Substitutions at the interface of a minibinder for a DUF600 family protein from Luteimonas

The surface covered by the binder is a shallow, mixed patch on a DUF600 family protein from Luteimonas. One strand contributes arginines and a phenylalanine, a long loop supplies prolines, small residues and another arginine, and a second loop leads into a helix with a greasy face. The effects described here came from a structural model; they are likely, but none has been verified by experiment.

The target sequence was: MNAADKDALVRGIGELLLRDIATAGHDLDGYALIASYDDDGTRRISGFGYRDGEPPRAATPQTEVDAIGARLDELREATRVDGREPWTVCVIQLLRAGGRLHAEFVYEDAERWAITPETLAEVAERARPA

The 75-residue starting binder was: MIRWVIDPEGRRFVDLAALREDPELEREFRRWFEGARANGLAIDSDGELRDFLYSFLIEQQVPEERRRAILAALR

Predicted starting complex, target first:
Amino acid sequence: MNAADKDALVRGIGELLLRDIATAGHDLDGYALIASYDDDGTRRISGFGYRDGEPPRAATPQTEVDAIGARLDELREATRVDGREPWTVCVIQLLRAGGRLHAEFVYEDAERWAITPETLAEVAERARPA
Amino acid sequence: MIRWVIDPEGRRFVDLAALREDPELEREFRRWFEGARANGLAIDSDGELRDFLYSFLIEQQVPEERRRAILAALR
């Protein structure tokens, strides 16, 4: 898979996220989406919103979640390297004003992104777009 | 309907009638909600609560049809 295909998929996810946020009427400066995959391929998605100087807040892309999931599945396959396990966590970060979009693929140390009742707020802060 | 409640210690809490039929799920939601807010996640509006609940239901692997039904019952 070439870098252009990866970039196009990431851009598509960002566009879906922005559309969902606009539909939901959120007045947020930044957004983050954390997707994780189990060994059996089950996907989990958590979303967070940000305003400058404020704590992270819950912001799940409910309307577009299925379309975003489909793009994430495609992205996971498109970034697959023969003979290597695929990434298990993807962190997508978006700053609204500049249109800055970043994706991080996590192959090792996925536990730092694990979402539990005890870690959820810390993980959301770690995901804050810069 | 979403009902925000204040306990005797002044802590803000939410009571979701839609989860009462599943005590195990309700207990887990309470644990997740209390933990998230205690550790600094903002869940202050009905919209933020709905978003948090939806992510929680995904995390619990609740099927999409049931997730939607639970959210619809809040409203």

On the target, the strand runs from T42 to F48, the long loop from P55 to Q62, and the second loop from I115 to E118, followed by helix residues L120, A121 and A124. In the starting model, the binder's first helix placed W32 against I115, T116, P117 and L120. Its next loop set L41 and A42 beside P56 and R57, and its second helix, from E48 to E59, crossed the long loop and reached R44.

1. The first round tested the substitution L41V. In the binder's loop, L41 packed on the target's F48, P56, R57 and L120. L41V was predicted to be detrimental to binding, by a plain margin, so the starting design was retained. V41 kept L120 and added A121, but lost F48, P56 and R57. Valine is shorter than leucine, which probably left part of this nonpolar pocket unfilled.

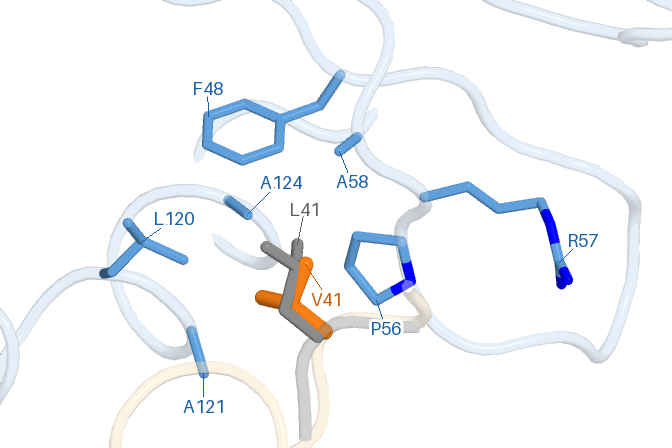
Close-up of L41V, with the old side chain in gray, the new one in orange and the target's residues, including F48, P56, R57 and L120, in blue. Dashes in these pictures mark polar contacts in a single prediction; the text follows the consensus of the predictions, so the two can differ.

2. The next round tested E59D, near the end of the binder's second helix. E59 formed a salt bridge with the target's R44, packed on it, and made a hydrogen bond to it through its own backbone. In the computed comparison, E59D appeared to be neutral, and the starting design stayed in place. D59 kept the salt bridge and the backbone hydrogen bond but lost the packing. Retention of the negative charge probably offset the shorter side chain.

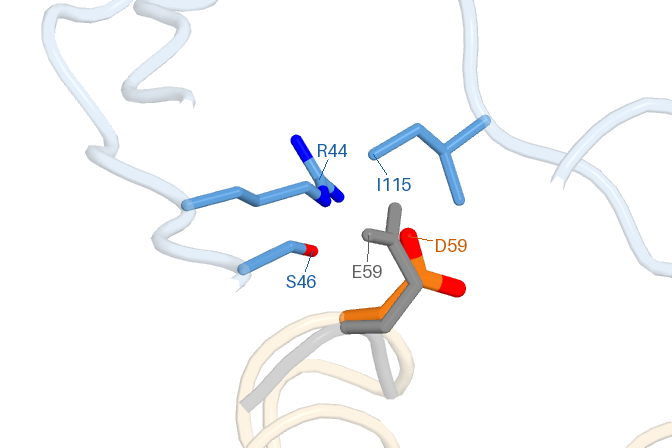
Close-up of E59D with target residues R44, S46 and I115.

3. This round tested E48V, at the start of the second helix, where E48 packed on the target's R57 and formed a salt bridge with it. The substitution was predicted to leave the binder's hold on the target much looser, and it was not carried forward. The model no longer gave a dependable placement of the binder, so new contacts could not be read. Valine has no charge to pair with R57, which is a likely part of the loss.

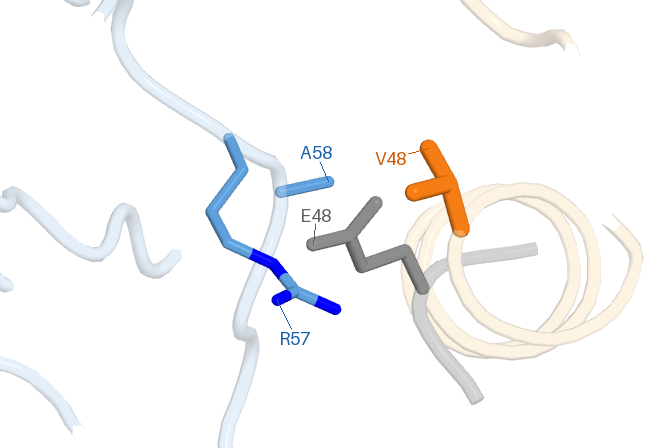
Close-up of E48V with target residues R57 and A58.

4. Two substitutions were made together, F52L and E64S. On the second helix, F52 packed on the target's A58; on the third, E64 sat near D66, a residue of like charge. The pair was predicted to be plainly detrimental to binding, and the starting design remained the best design so far. L52 made only slight contact with A58 and L120, and S64 little with D66. S55 exchanged its hydrogen bond with T60 for one with S46. The smaller, non-aromatic side chain at 52 may have filled the site less well, but the two effects were not separated.

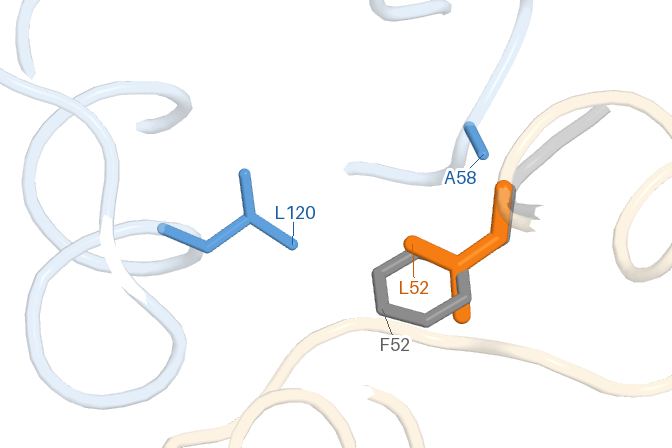
Close-up of F52L with target residues A58 and L120.

5. The substitution here was D51F. D51, in the middle of the second helix, formed hydrogen bonds with the target's H26 and Q62 and with the backbone of T60, and it packed on A59 and T60. In the computed comparison, D51F appeared to compromise binding severely, and it was dropped. No trustworthy arrangement of the complex remained. Phenylalanine is large and its side chain cannot form the hydrogen bonds that D51 had made, which probably suited this polar site poorly.

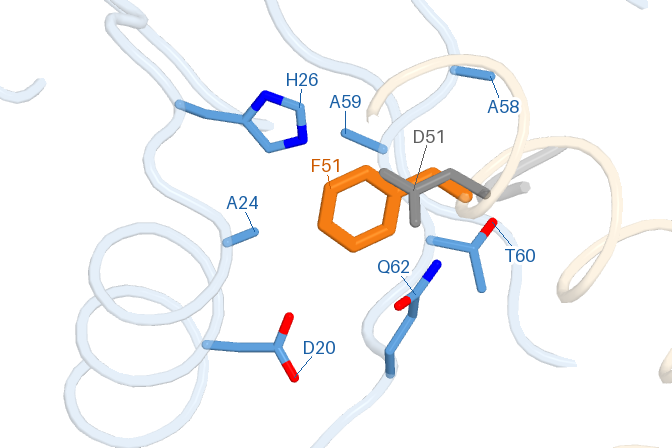
Close-up of D51F with target residues including H26, A59, T60 and Q62.

6. The next round tested Q61M, in the loop after the second helix, where Q61 packed on the target's T42 and R44. The model predicted that the binder's hold would stay as it was, so the starting sequence was kept. M61 packed on the same two residues. The position seemed to use the body of the side chain more than its polar end, which may explain why a nonpolar residue of similar length was tolerated.

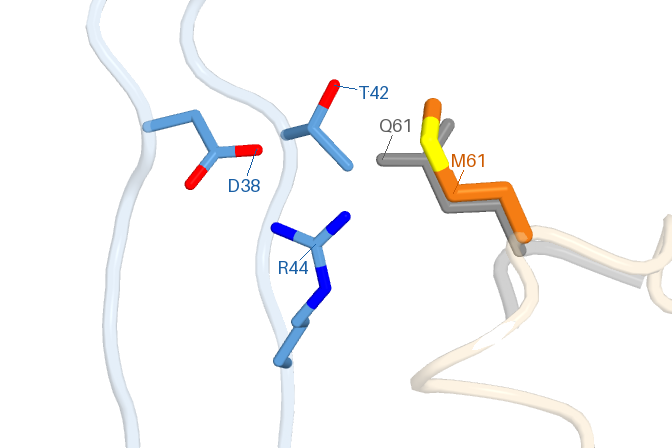
Close-up of Q61M with target residues D38, T42 and R44.

7. This round tested R68F on the third helix. R68 lay at the margin of the interface and made only slight contact with the target's Q62 and V65. R68F was predicted to be detrimental to binding, by a plain margin, and was not adopted. F68 made no lasting contact with the target. Since so little contact was there to lose, the contacts do not explain the size of the effect.

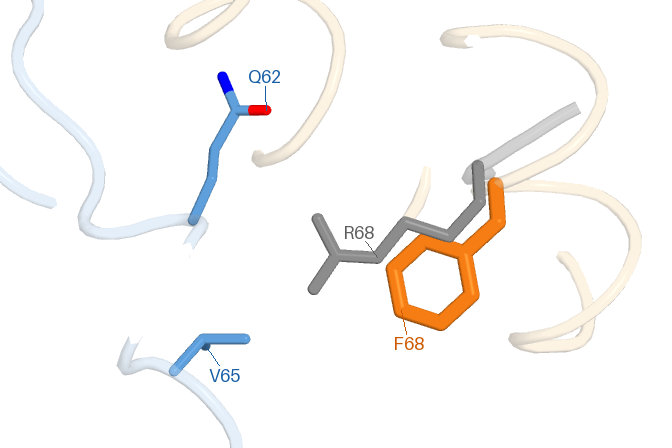
Close-up of R68F with target residues Q62 and V65.

8. The substitutions G35V and Y54R were tested together. On the first helix, G35 lay close to the target's P117 with little contact; on the second, Y54 packed on Q62 and V65. In the computed comparison, the pair appeared to be neutral, and the best design so far was unchanged. V35 packed on P117 and E118, while R54 packed on T60, Q62 and V65 and formed a hydrogen bond with Q62. These added contacts brought no predicted gain, and any opposing effects of the two substitutions could not be told apart.

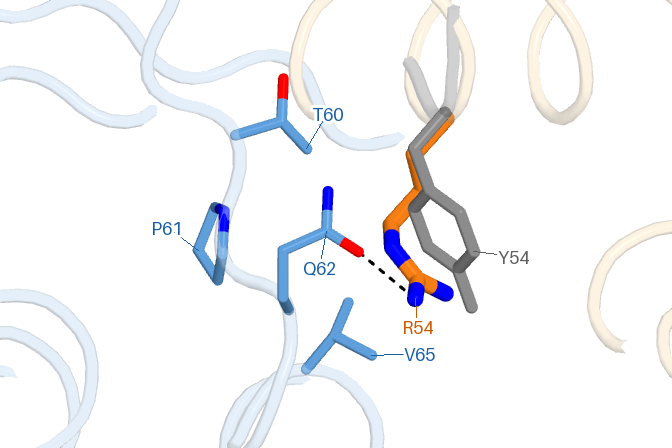
Close-up of Y54R with target residues T60, P61, Q62 and V65.

9. This round tested R31A on the first helix, where R31 formed a salt bridge with the target's E118. The substitution was predicted to leave the binder's hold plainly looser, so R31 was kept. A31 retained only a slight contact with P117. Alanine is small and uncharged, and the loss of the partner for E118 is the likely reason.

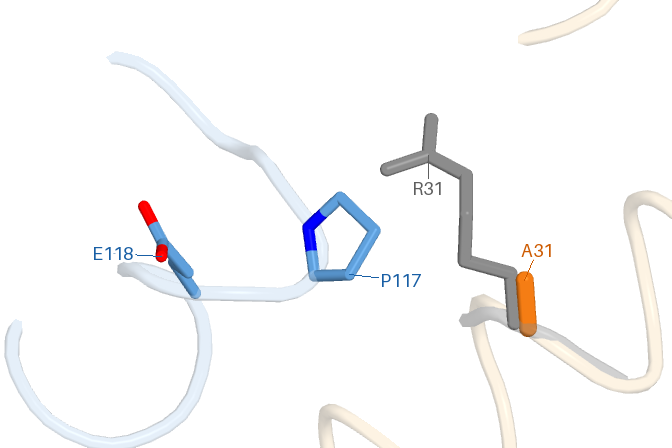
Close-up of R31A with target residues P117 and E118.

10. Two substitutions on the second helix, F52I and E59M, were made together. F52 packed on the target's A58, and E59 held R44 through a salt bridge, packing and a backbone hydrogen bond. The pair was predicted to be strongly detrimental to binding, and neither was carried forward. The model could not place the binder reliably, so the contacts offer no account of the result. The loss of the aromatic ring at 52 may have contributed, but the pair does not show which substitution mattered more.

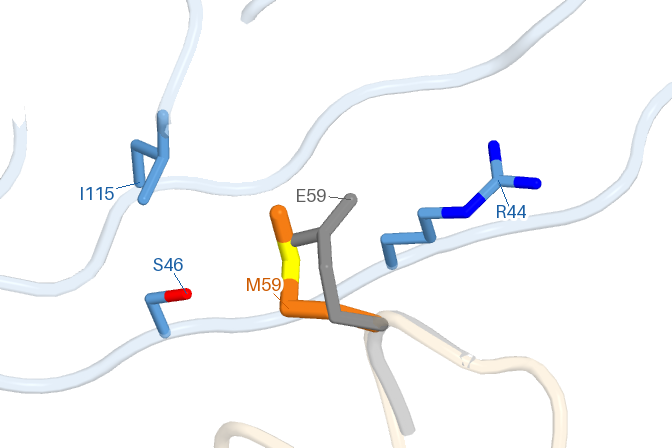
Close-up of E59M with target residues R44, S46 and I115.

11. The next round tested A42W. A42, in the loop between the first two helices, packed on the target's R57 and formed backbone-to-backbone hydrogen bonds with P56 and A58. In the computed comparison, A42W appeared to compromise binding severely, and the starting design was retained. The model showed no settled position for the binder. Tryptophan is far larger than alanine and was probably too bulky for a loop held this close to the target.

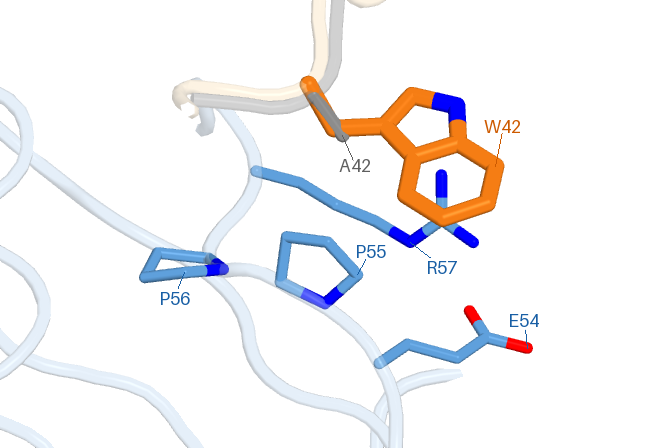
Close-up of A42W with target residues E54, P55, P56 and R57.

12. W32F and N39H were tested together on the first helix. W32 packed on the target's I115, T116, P117 and L120, while N39 only grazed P117, E118 and A121. The pair was predicted to leave the binder's hold much looser, and both original residues were kept. No reliable pose was obtained. Phenylalanine is aromatic but smaller than tryptophan, so W32F may have given up useful contact area, although the share due to N39H is unknown.

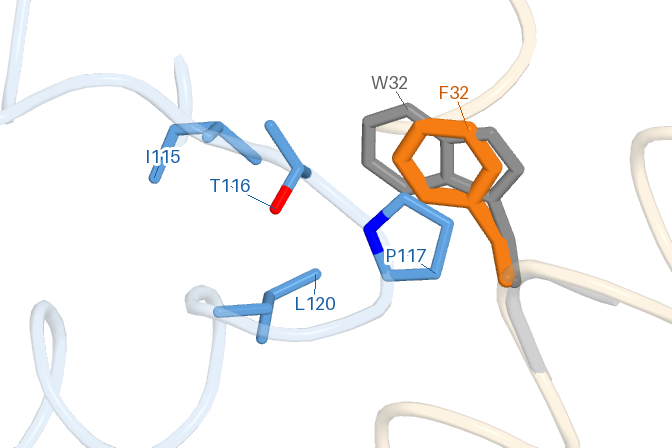
Close-up of W32F with target residues I115, T116, P117 and L120.

13. This round returned to position 41 with L41M. L41 still packed on the target's F48, P56, R57 and L120. L41M was predicted to be plainly beneficial for binding, and it became the best design so far. M41 kept all four contacts and added A58 and A121. Elsewhere, D44 and E48 lost their salt bridges with R57, while D51 gained one. Methionine's longer, flexible nonpolar side chain probably covered more of the pocket.

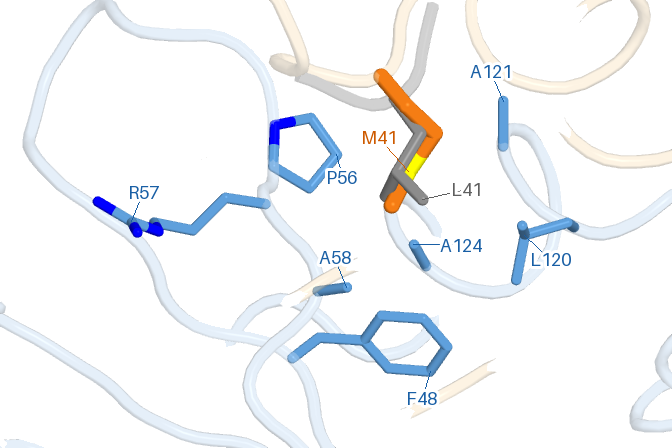
Close-up of L41M with target residues including F48, P56, R57, A58, L120 and A121.

14. On the M41 background, A42V and E59I were tested together. A42 packed on the target's R57 and shared a backbone-to-backbone hydrogen bond with P56; E59 held R44 by a salt bridge and a backbone hydrogen bond. In the computed comparison, the pair appeared to compromise binding severely, and it was rejected. V42 kept its contacts and added P55, and I59 kept the backbone hydrogen bond and packed on R44. However, W32 lost L120 and M41 lost R57. Extra bulk at 42 may have disturbed the neighboring packing, but the substitutions were not separated.

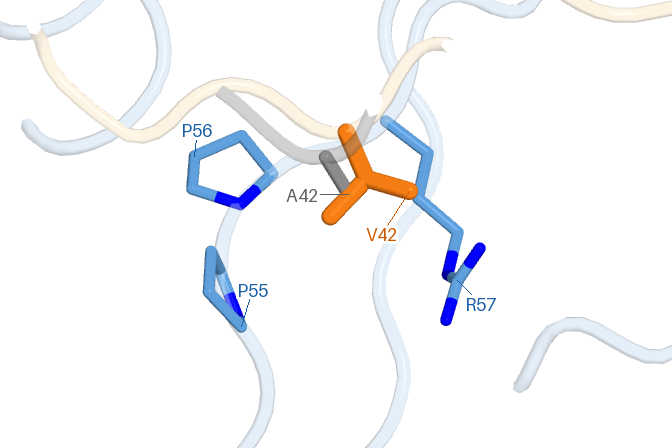
Close-up of A42V with target residues P55, P56 and R57.

15. The next round tested Q61E, at the loop position where Q61 packed on the target's R44. The substitution was predicted to leave the binder's hold plainly looser, and Q61 was kept. E61 formed a salt bridge with R44, while Y54 lost its packing on P61. A new pairing of opposite charges would ordinarily be expected to help, so the contacts do not readily explain this outcome.

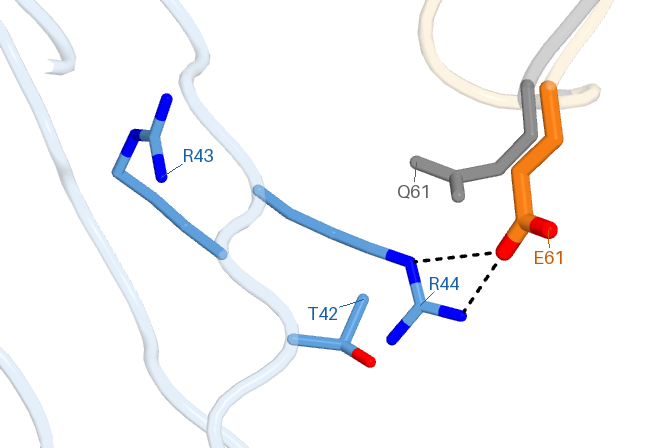
Close-up of Q61E with target residues T42, R43 and R44.

16. This round tested D51Q. In the best design so far, D51 formed hydrogen bonds with the target's H26 and Q62 and a salt bridge with R57. D51Q was predicted to be neutral for binding, and D51 was retained. Q51 kept the hydrogen bond with Q62, formed another to the backbone of T60, and packed on A58 and A59. E48 regained its salt bridge with R57. The polar amide probably replaced enough of what the acid had provided.

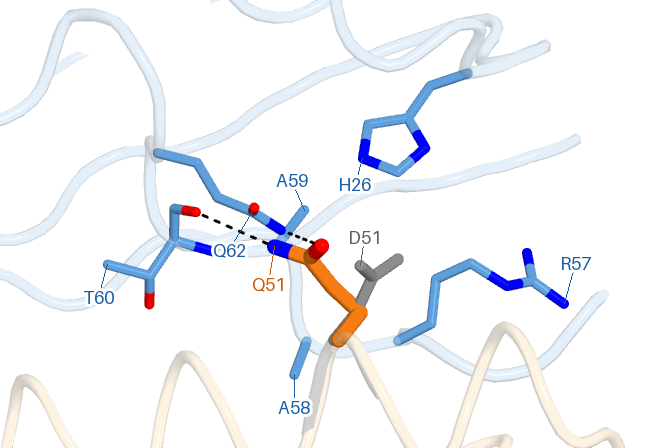
Close-up of D51Q with target residues including H26, R57, T60 and Q62.

17. E48D and I58V were tested together on the second helix. E48 by then had only slight contact with the target's R57, and I58 packed on T60. In the computed comparison, the pair appeared to boost binding by a plain margin, and both substitutions were carried forward. D48 formed a salt bridge with R57, whereas D51 lost its own; V58 still packed on T60. Y54 lost its contacts with T60 and P61. The renewed charge pairing at 48 may have helped, but the contribution of I58V was not isolated.

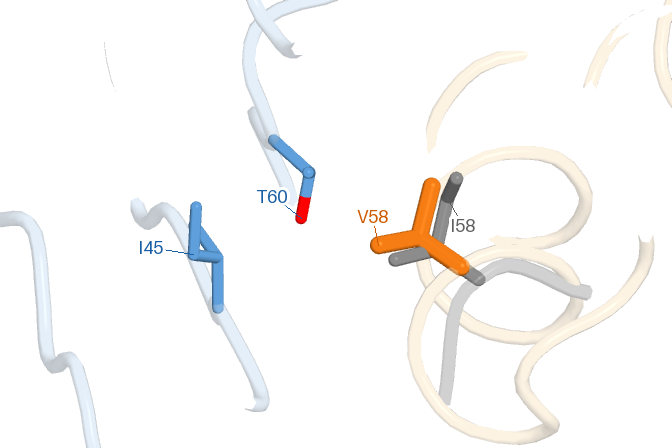
Close-up of I58V with target residues I45 and T60.

18. The next round combined S55P and E59K. S55 formed hydrogen bonds with both the side chain and the backbone of the target's T60, and E59 held R44 through a backbone hydrogen bond. The pair was predicted to leave the binder's hold much looser, and the previous sequence was kept. P55 only packed on T60, K59 made no lasting contact, and V58 and Q61 also lost contacts. Proline lacks the hydroxyl of serine, and lysine shares the charge of R44; either could have contributed.

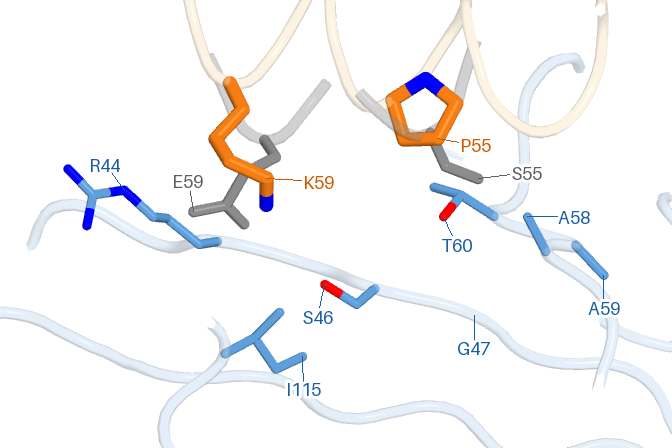
Close-up of S55P and E59K with target residues including R44, T60 and I115.

19. This round combined Y54H and E59F. Y54 packed on the target's Q62, and E59 made a backbone hydrogen bond to R44. The pair was predicted to be plainly beneficial for binding, and it was adopted. H54 packed on T60 and Q62 and formed a hydrogen bond to the backbone of P61. F59 kept the backbone hydrogen bond and packed on R44 and I115. The added polar and aromatic contacts probably both suited their surroundings, though their shares are unknown.

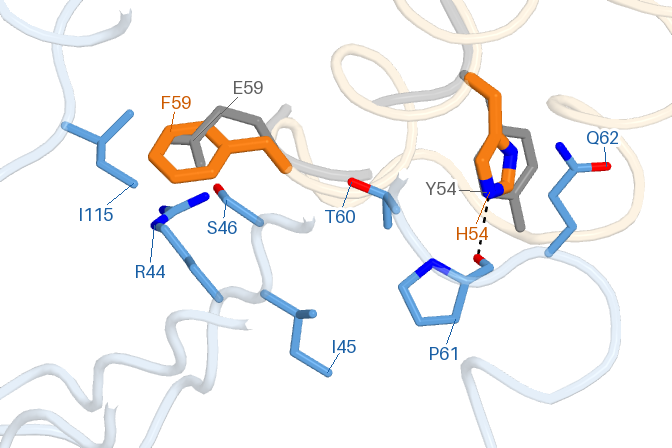
Close-up of Y54H and E59F with target residues including R44, T60, P61, Q62 and I115.

The design from this round was the overall best, and its predicted improvement over the starting design was large. It carried L41M, E48D, Y54H, I58V and E59F.

The final binder sequence was: MIRWVIDPEGRRFVDLAALREDPELEREFRRWFEGARANGMAIDSDGDLRDFLHSFLVFQQVPEERRRAILAALR

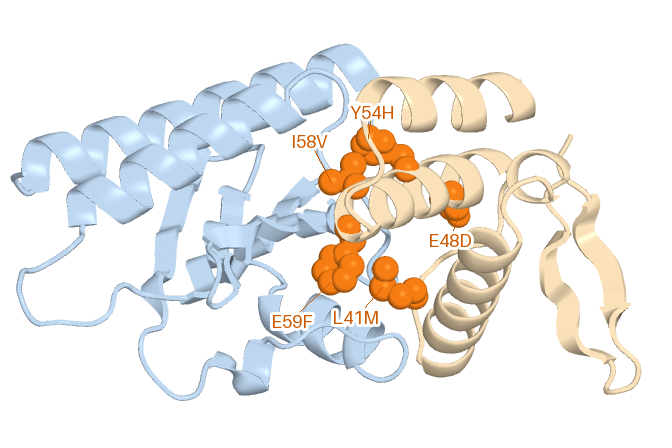
The whole final complex, with the target in pale blue, the binder in pale orange, and the side chains that differ from the start as orange spheres.

Taken together, the predictions favored a binder that matched the target's mixed surface residue by residue. Near F48, P56, R57 and L120, position 41 favored a long, flexible nonpolar side chain: methionine outranked leucine, and valine fell behind. Beside it, position 42 favored a small residue. Tryptophan failed there alone, and valine failed in a pair.

The target's R57 favored an acid at position 48. Valine was strongly disfavored, while aspartate appeared in a successful pair. Position 51, facing H26, T60 and Q62, favored a polar side chain; aspartate and glutamine ranked alike, and phenylalanine did badly. S55 supplied hydrogen bonds to T60, and its replacement by proline belonged to a failed pair.

On the first helix, the predictions supported R31, even though its salt bridge with E118 had given way to packing on P117 in the final model. They also supported keeping W32 against I115, P117 and L120, with the caution that W32F was tested only alongside N39H. F52 likewise seemed worth keeping near A58 and L120, since leucine and isoleucine both appeared in losing pairs.

Position 59, beside R44 and I115, was less simple. Glutamate and aspartate ranked alike, and phenylalanine belonged to a winning pair, whereas methionine, isoleucine and lysine all belonged to losing ones. Histidine at 54 and valine at 58 also rest on paired evidence. At 61, glutamine or methionine was favored over glutamate, despite the nearby arginine. The main things to avoid were bulk at 42, loss of the acid at 48, and a large nonpolar side chain at 51.